Client: The target is a DUF3127 domain-containing protein: MEIKGRISWVGEIQETGKENRVSFEVTELEGTYPNSLVLDIYGNEKVENFFKFNMIEDEVSVEYNSRVFTTADGRKFNNLSSWKITK

The starting nanobody, numbered sequentially along its chain, is: QVQLVESGGGSAQPGGSLRLSCAVSGSISSLIYLGWFRQAPGKQRELVARIIAENGRTNYADSVKGRFTISRDNGWNTVYLQSNSLKPEDSAVYYCNVYGVPPGGSTSRNYWGQGTQVTVSS

Structure prediction before any mutation:
């Protein structure tokens, strides 16, 4: 799956697991109601490369996968994982 | 060991200036970014300014754009924050921050200083 837009928000790096993680938002540039997604990056090298080459307000194309996370009490959430960012 | 030591904090009048410095000691084998964060009482820590080691690009919080400038020395051993046109809302503890790989390590980590207080009188 793919979203194209500007990086509109960058979260803090989470260091509590075995690998670093960061979330960021992409907001589409066009349309009356631009779509937006919060996407996760997992992995020490991937998080490093994100900050090396990307910054808030950059226009990007992001390829991602979606998985459902189900909580112990049965609530369901979409986890969106970024695996490629191009300009 | 990687250590960050801030200096240059203190009291200022509205419209005044302070220059914050952060000495980075210890070798960092792969530096990703350096930055400044701040935290006022009862508020969450917020990004003030960041500089990317790879390309020198900078990012500022909207609340400080045009007033604050992040810079560094040639060796990336010191990062600065020139804080001009200070306002009472800039009062906070300012933390120096580095993201990079420590000596002998393979995993990037965030390093934080102990903080320096900036107080702008109202």

Consultant: All structures and binding effects discussed here are computed estimates that no experiment has tested.

Client: The first mutant combines Ile32Asp, Arg57Met and Arg109Tyr in the nanobody. What happens?

Consultant: Ile32 in CDR1 rests against target Glu48 and Lys52. Arg57 in CDR2 lies on target Met55 and forms a salt bridge with Asp58, near the like-charged Lys87. Arg109 in CDR3 grazes target Glu15. The swaps are predicted to weaken binding greatly, leaving no reliable pose. Placing an acid beside Glu48 or removing the salt bridge could each be responsible.

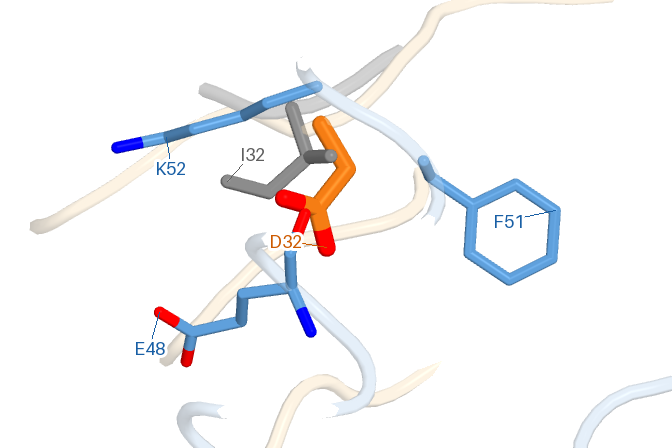
Ile32Asp overlaid on the earlier pose near target Glu48, Phe51 and Lys52, with the old side chain gray, the new one orange and target residues blue. The close-ups each come from a single predicted structure, whose polar contacts are dashed; a bond that most other predictions lack is treated as absent in the text.

Client: What about Thr107Ile?

Consultant: Thr107 in CDR3 touches target Asn44 and hydrogen-bonds to it. Predicted affinity is essentially unchanged. Isoleucine keeps the packing without the hydrogen bond, suggesting that the hydroxyl is dispensable. The starting design remains the reference.

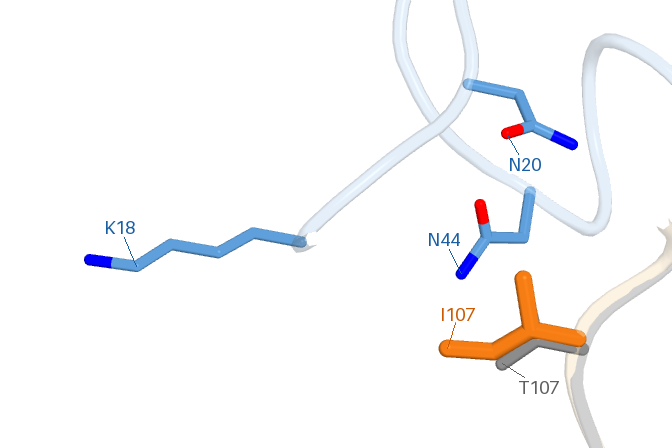
Thr107Ile beside target Lys18, Asn20 and Asn44.

Client: And Arg57Leu alone?

Consultant: This replaces the arginine that covers target Met55 and pairs with Asp58. The mutant underperforms badly in silico, with no dependable docking. Leucine could offer Met55 a hydrophobic surface but cannot pair with an acid, so arginine's charge and reach probably matter.

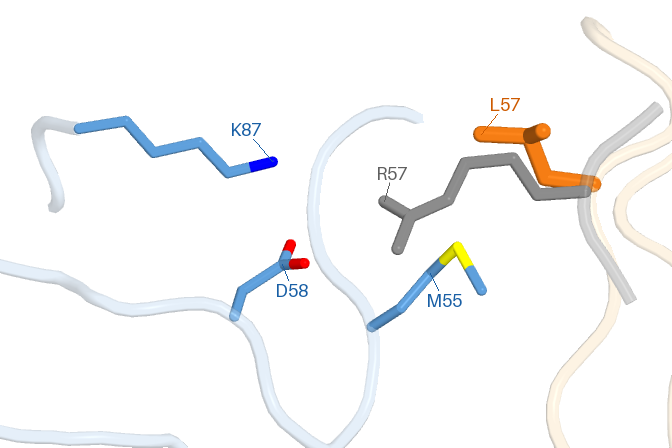
Arg57Leu with target Met55, Asp58 and Lys87.

Client: How do Arg50Tyr and Ile52Phe fare together?

Consultant: Both are in CDR2, where Arg50 brushes target Phe51 and Ile52 sits against target Lys52 and Met55. The modelled interface deteriorates sharply, and the binder's placement becomes uncertain. The rings may crowd the target's helix, though neither swap can be singled out.

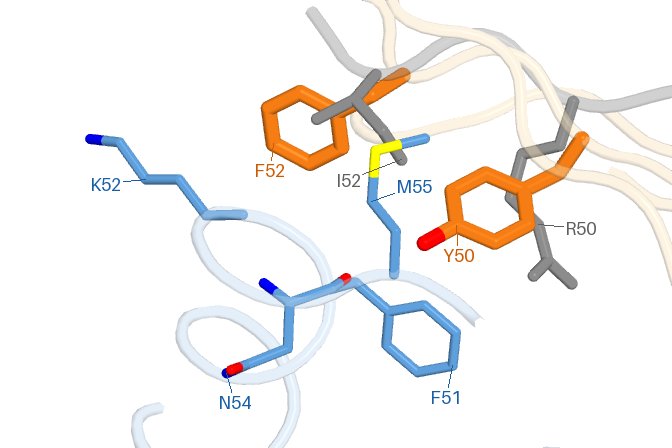
Arg50Tyr and Ile52Phe near target Phe51, Lys52 and Met55.

Client: What does Tyr33Phe do?

Consultant: Tyr33 in CDR1 lies against target Ile13 and Phe51. The swap is predicted to strengthen binding, and this mutant becomes the reference. Phenylalanine keeps the same partners. That hydrophobic patch likely prefers a plain ring, since burying a hydroxyl without a hydrogen-bond partner costs energy.

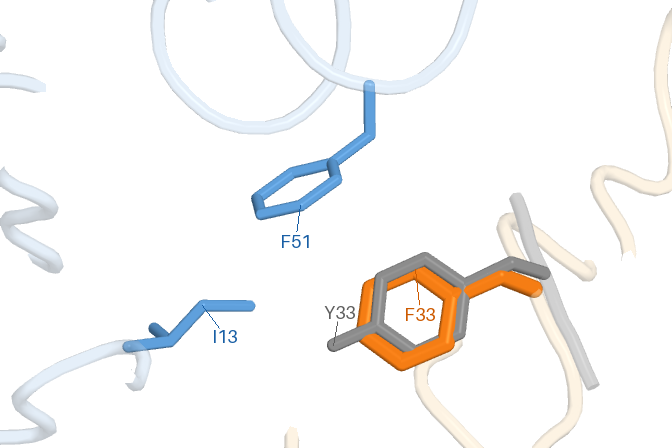
Tyr33Phe against target Ile13 and Phe51.

Client: And Ser106Ala?

Consultant: Ser106 in CDR3 has no lasting contact with the target. The mutant performs about like the reference in silico. Alanine makes no steady contact either, which fits the lack of effect, and serine stays.

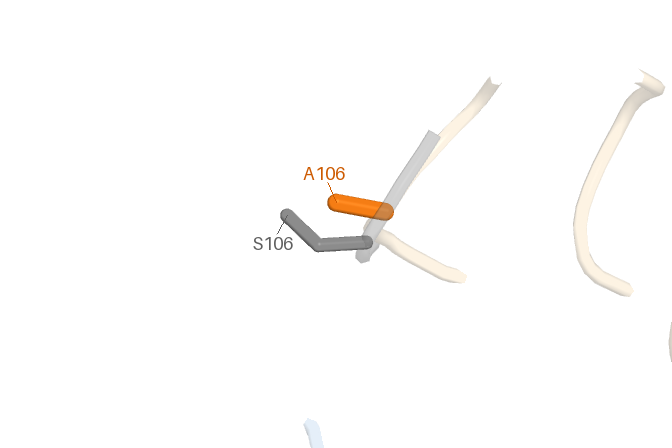
Ser106Ala, with no target residue close enough to show.

Client: Suppose Ile52Val is paired with Thr107Ile?

Consultant: Ile52 contacts target Lys52 and Met55, while Thr107 packs and hydrogen-bonds with target Asn44. The modelled interface improves, so both swaps enter the reference. Val52 keeps only Lys52, and Ile107 still leans on Asn44. The backbones of binder Ser106 and Ser108 gain hydrogen bonds to Asn44, while binder Asn110 loses packing against target Glu15. CDR3 may be seated better. Thr107Ile was neutral earlier, which points to valine or the combination, but valine has not been examined alone.

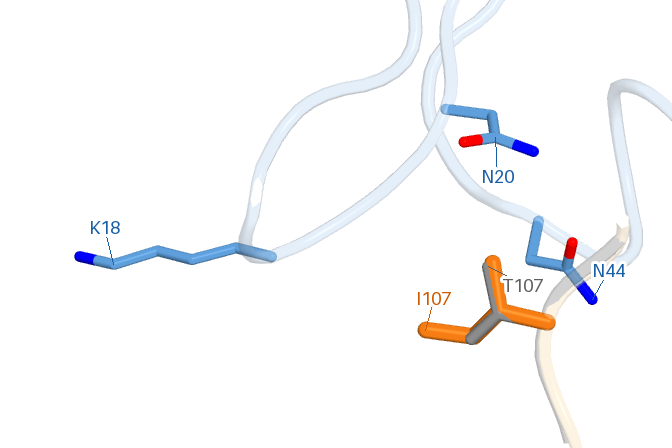
Thr107Ile near target Lys18, Asn20 and Asn44.

Client: What comes of Leu34Ala, Val101Thr and Asn110Thr?

Consultant: Leu34 in CDR1 has no steady target partner. In CDR3, Val101 skims target Glu48, and Asn110 hydrogen-bonds to target Glu15 through backbone and side chain. This mutant outperforms the reference in silico and replaces it. The new residues keep much the same contacts, while binder Arg109 gains a hydrogen bond to target Asn20. A subtle loop adjustment is plausible, but the credit belongs to the swaps as a group.

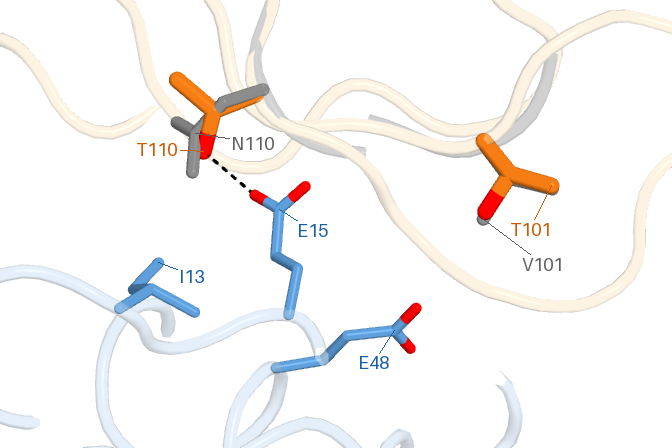
Asn110Thr and Val101Thr with target Ile13, Glu15 and Glu48.

Client: How about Phe33Trp, Ser108Leu and Thr110Ser?

Consultant: Phe33 covers target Ile13 and Phe51, and Thr110 bonds to target Glu15. Ser108 fits against target Glu48 and hydrogen-bonds to it, while its backbone bonds to Asn20 and Asn44. Predicted affinity is far lower, and no convincing pose emerges. Leucine cannot make serine's bond to Glu48 and may crowd that polar spot, although the other swaps could contribute.

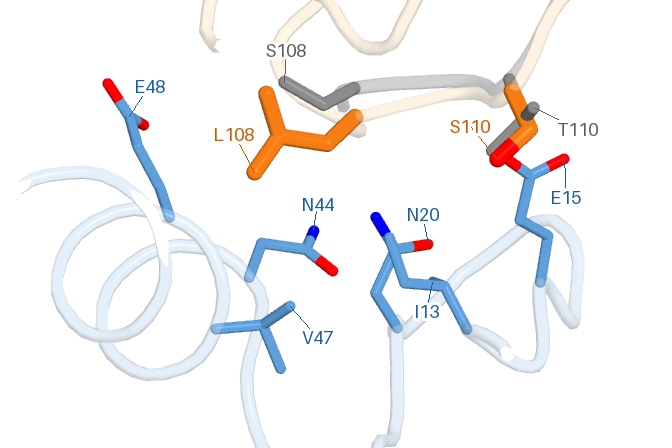
Ser108Leu and Thr110Ser among target Glu15, Asn20, Asn44 and Glu48.

Client: And Val52Ala?

Consultant: Binder Val52 rests on target Lys52. The swap is expected to make little difference, so valine stays. Alanine gives up that contact and only brushes target Phe51 and Met55, suggesting that this position needs little bulk.

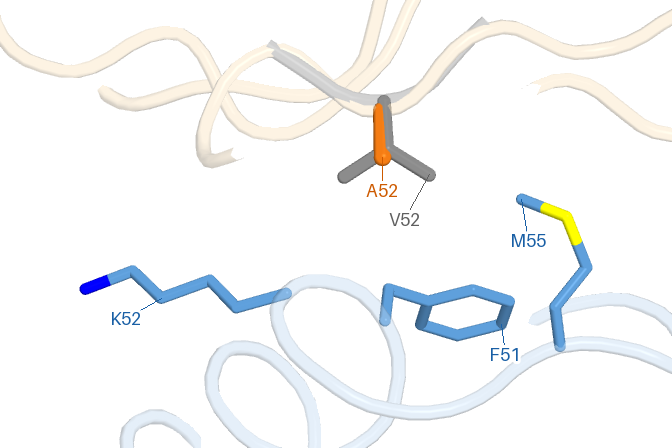
Val52Ala near target Phe51, Lys52 and Met55.

Client: What if CDR2 takes Asn55Tyr, Arg57Tyr and Asn59Met?

Consultant: Asn55 hydrogen-bonds to the backbone of target Lys52, Arg57 engages target Met55 and Asp58, and Asn59 lies along target Met55 and Ile56. The combination is expected to hurt severely. The binder adopts a different pose, with Tyr55 on target Ile13, Glu48 and Phe51, Tyr57 against Lys52 and bonded to Glu48, and Met59 without a steady partner. These contacts apparently cannot replace the original arrangement.

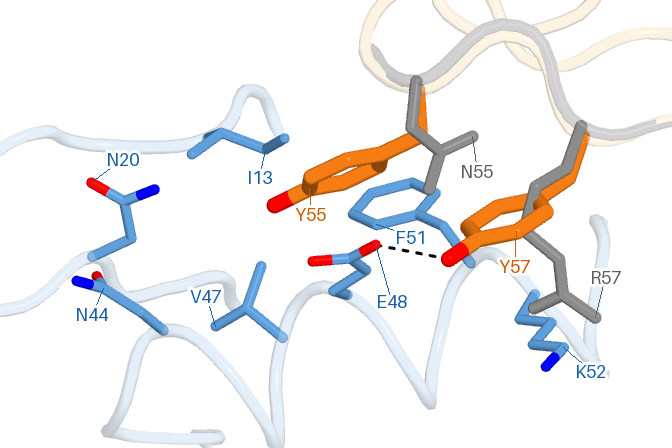
Arg57Tyr and Asn55Tyr near target Ile13, Glu48, Phe51 and Lys52, with the old binder overlaid on the new pose.

Client: What about Asn55Pro with Tyr99Arg?

Consultant: Asn55 bonds to the backbone of target Lys52. Tyr99 in CDR3 nestles against target Ile13 and Val47 and hydrogen-bonds to Asn20. Binding is predicted to weaken drastically, with no well-defined complex. Proline cannot donate a hydrogen bond and may distort CDR2, while arginine brings charge to a hydrophobic patch. Either could explain the loss.

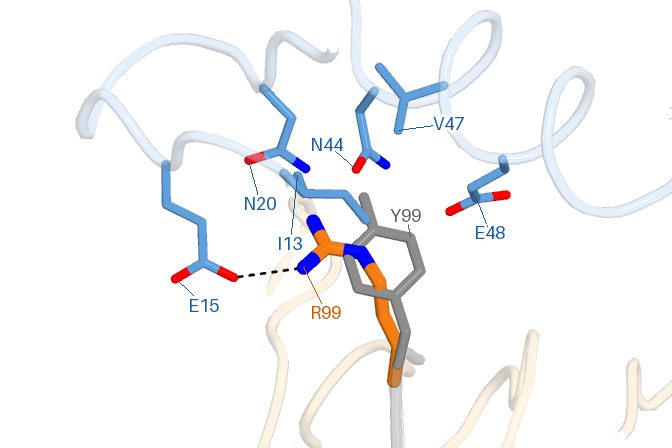
Tyr99Arg with target Ile13, Asn20 and Val47.

Client: And Phe33Asp with Ser108Tyr?

Consultant: Phe33 sits on target Ile13 and Phe51, and Ser108 links target Asn20, Asn44 and Glu48. The mutant underperforms by a wide margin in silico and finds no trustworthy orientation. Aspartate is a poor match for hydrophobic neighbours, and tyrosine may be too large for serine's space, but their effects cannot be separated.

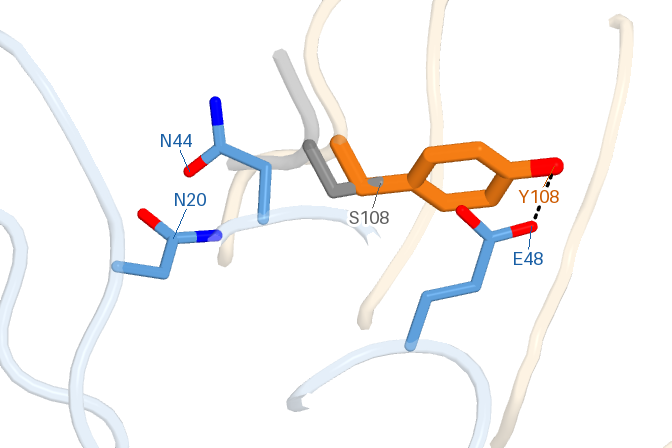
Ser108Tyr beside target Asn20, Asn44 and Glu48.

Client: How does Phe33Trp do alongside Ser106Leu?

Consultant: Phe33 contacts target Ile13 and Phe51, and Ser106 now bonds to target Asn44 through its backbone. Predicted affinity is lower. Trp33 and Leu106 retain those contacts, which leaves the decline unexplained, though extra bulk may fit less well. Because the pose survives with tryptophan here, its earlier loss probably involved Ser108Leu or Thr110Ser.

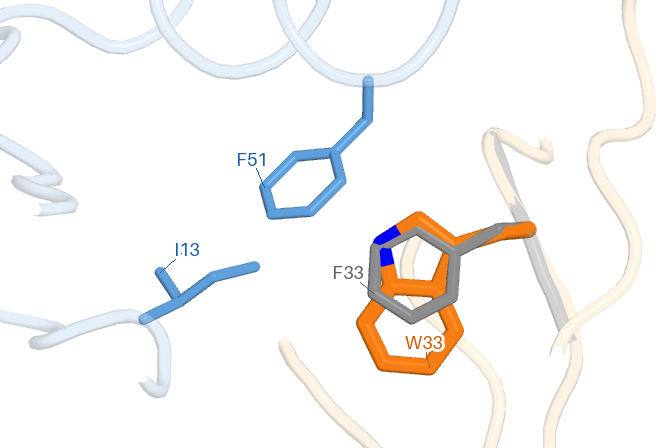
Phe33Trp against target Ile13 and Phe51.

Client: What does Thr110Leu change?

Consultant: Thr110 holds target Glu15 through both backbone and side chain. The modelled interface is about as good as before, and threonine stays. Leucine keeps the backbone bond and adds packing on target Ile13, perhaps offsetting the loss of the side-chain bond and of binder Arg109's bond to target Asn20.

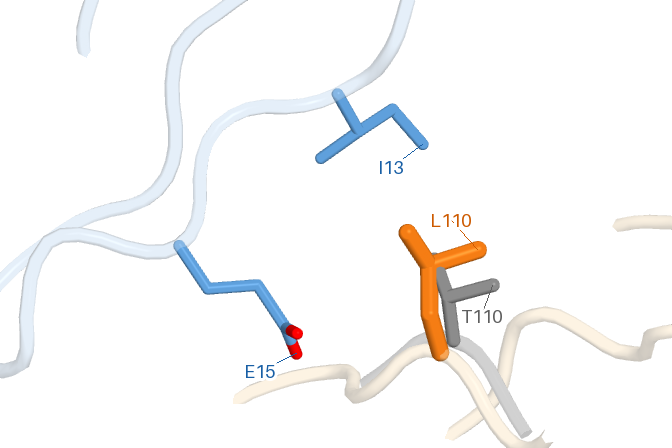
Thr110Leu with target Ile13 and Glu15.

Client: And Arg50Leu?

Consultant: Arg50 makes only glancing contact with target Val10 and Phe51. The swap is predicted to weaken binding greatly. Leucine does pack against Phe51, binder Phe37 meets target Glu12, binder Glu54 pairs with target Lys52, and binder Asn59 bonds to the backbone of target Ile56. However, the Arg57 salt bridge to target Asp58 disappears, as do the bonds from Asn55 to target Lys52 and from Arg109 to target Asn20. Arg50 may therefore help position the surrounding loops, despite touching so little itself.

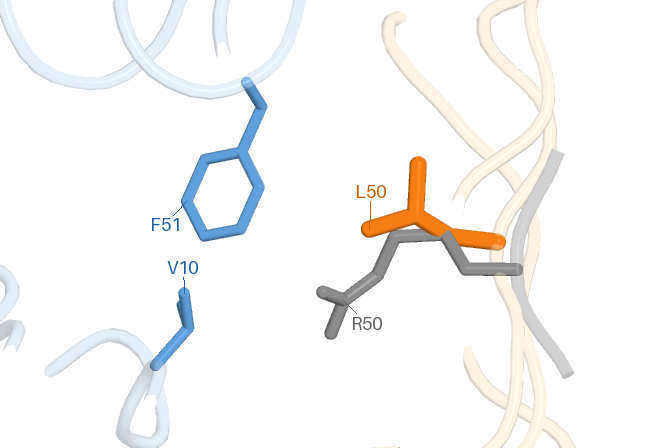
Arg50Leu near target Val10 and Phe51.

Client: What of Arg50Ser with Ser108Tyr?

Consultant: Arg50 lies at the fringe of target Val10 and Phe51, while Ser108 bonds to target Asn20, Asn44 and Glu48. The modelled interface deteriorates markedly, with no credible pose. This fits both a supporting role for Arg50 and limited room at position 108, without showing which matters more.

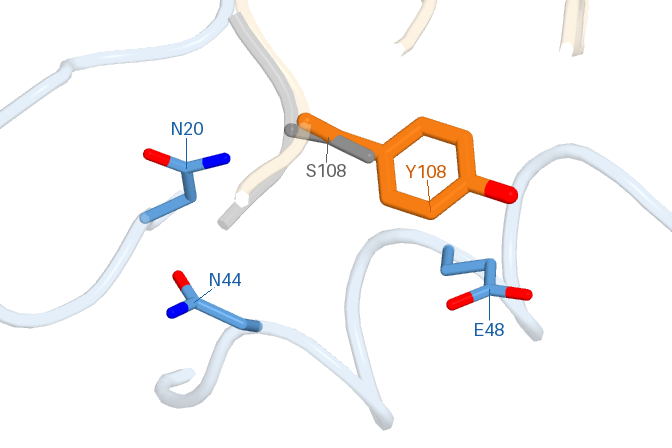
Ser108Tyr among target Asn20, Asn44 and Glu48.

Client: And Glu54Tyr, Asn59Tyr and Ile107His?

Consultant: Glu54 in CDR2 lies against target Lys52 and Phe53, Asn59 against target Met55 and Ile56, and Ile107 against target Lys18 and Asn44. Together the swaps are expected to hurt considerably. The binder docks differently, with Tyr54 on target Ile13, Val47 and Phe51, Tyr59 on Lys52, and His107 making no lasting contact. Tyr54 seems to take over the patch that Phe33 and Tyr99 occupy in the reference, in a less favorable arrangement.

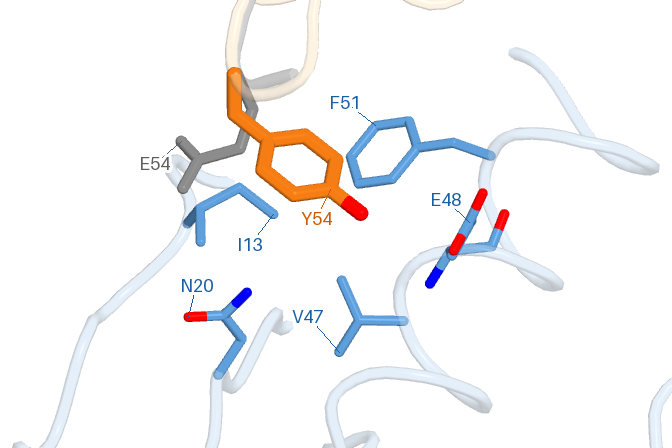
Glu54Tyr near target Ile13, Val47 and Phe51, with the old binder overlaid on the new pose.

Client: Which design comes out best overall?

Consultant: It is the reference carrying Tyr33Phe, Leu34Ala, Ile52Val, Val101Thr, Thr107Ile and Asn110Thr. It far outperforms the starting nanobody in silico, and its interface is modelled with confidence.

Its sequence is: QVQLVESGGGSAQPGGSLRLSCAVSGSISSLIFAGWFRQAPGKQRELVARIVAENGRTNYADSVKGRFTISRDNGWNTVYLQSNSLKPEDSAVYYCNVYGTPPGGSISRTYWGQGTQVTVSS

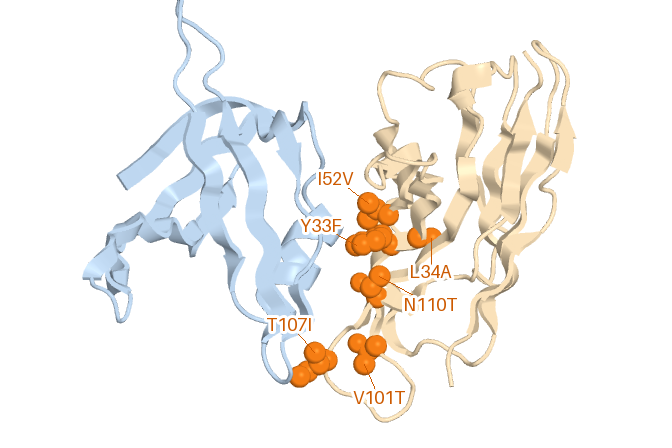
The whole final complex, with the target pale blue, the binder pale orange and side chains that differ from the start as orange spheres.

Client: So what does this target want from a binder?

Consultant: The predictions favor aromatic cover for the target's hydrophobic patch of Ile13, Val47 and Phe51. Phenylalanine suits binder position 33 better than tyrosine, while Tyr99 uses its hydroxyl to reach target Asn20.

Around that patch, they favor keeping Arg57 for target Asp58, and Arg50 for its apparent supporting role. The best design also retains Ile32 against target Glu48 and Lys52, Asn55 bonded to the Lys52 backbone, Asn59 on Met55 and Ile56, and framework Arg45 paired with Glu12, though none is varied alone. In CDR3, a small polar residue at 108 and backbone hydrogen bonds to target Glu15, Asn20 and Asn44 appear valuable. There is more freedom at 52, where valine or alanine serves, at 107, with threonine or isoleucine, and at 110, with threonine or leucine.

The predictions argue against leucine in place of Arg50 or Arg57. More tentatively, since the evidence comes from combined swaps, they disfavor charge on the hydrophobic patch, bulk at 108 and extra aromatic rings in CDR2.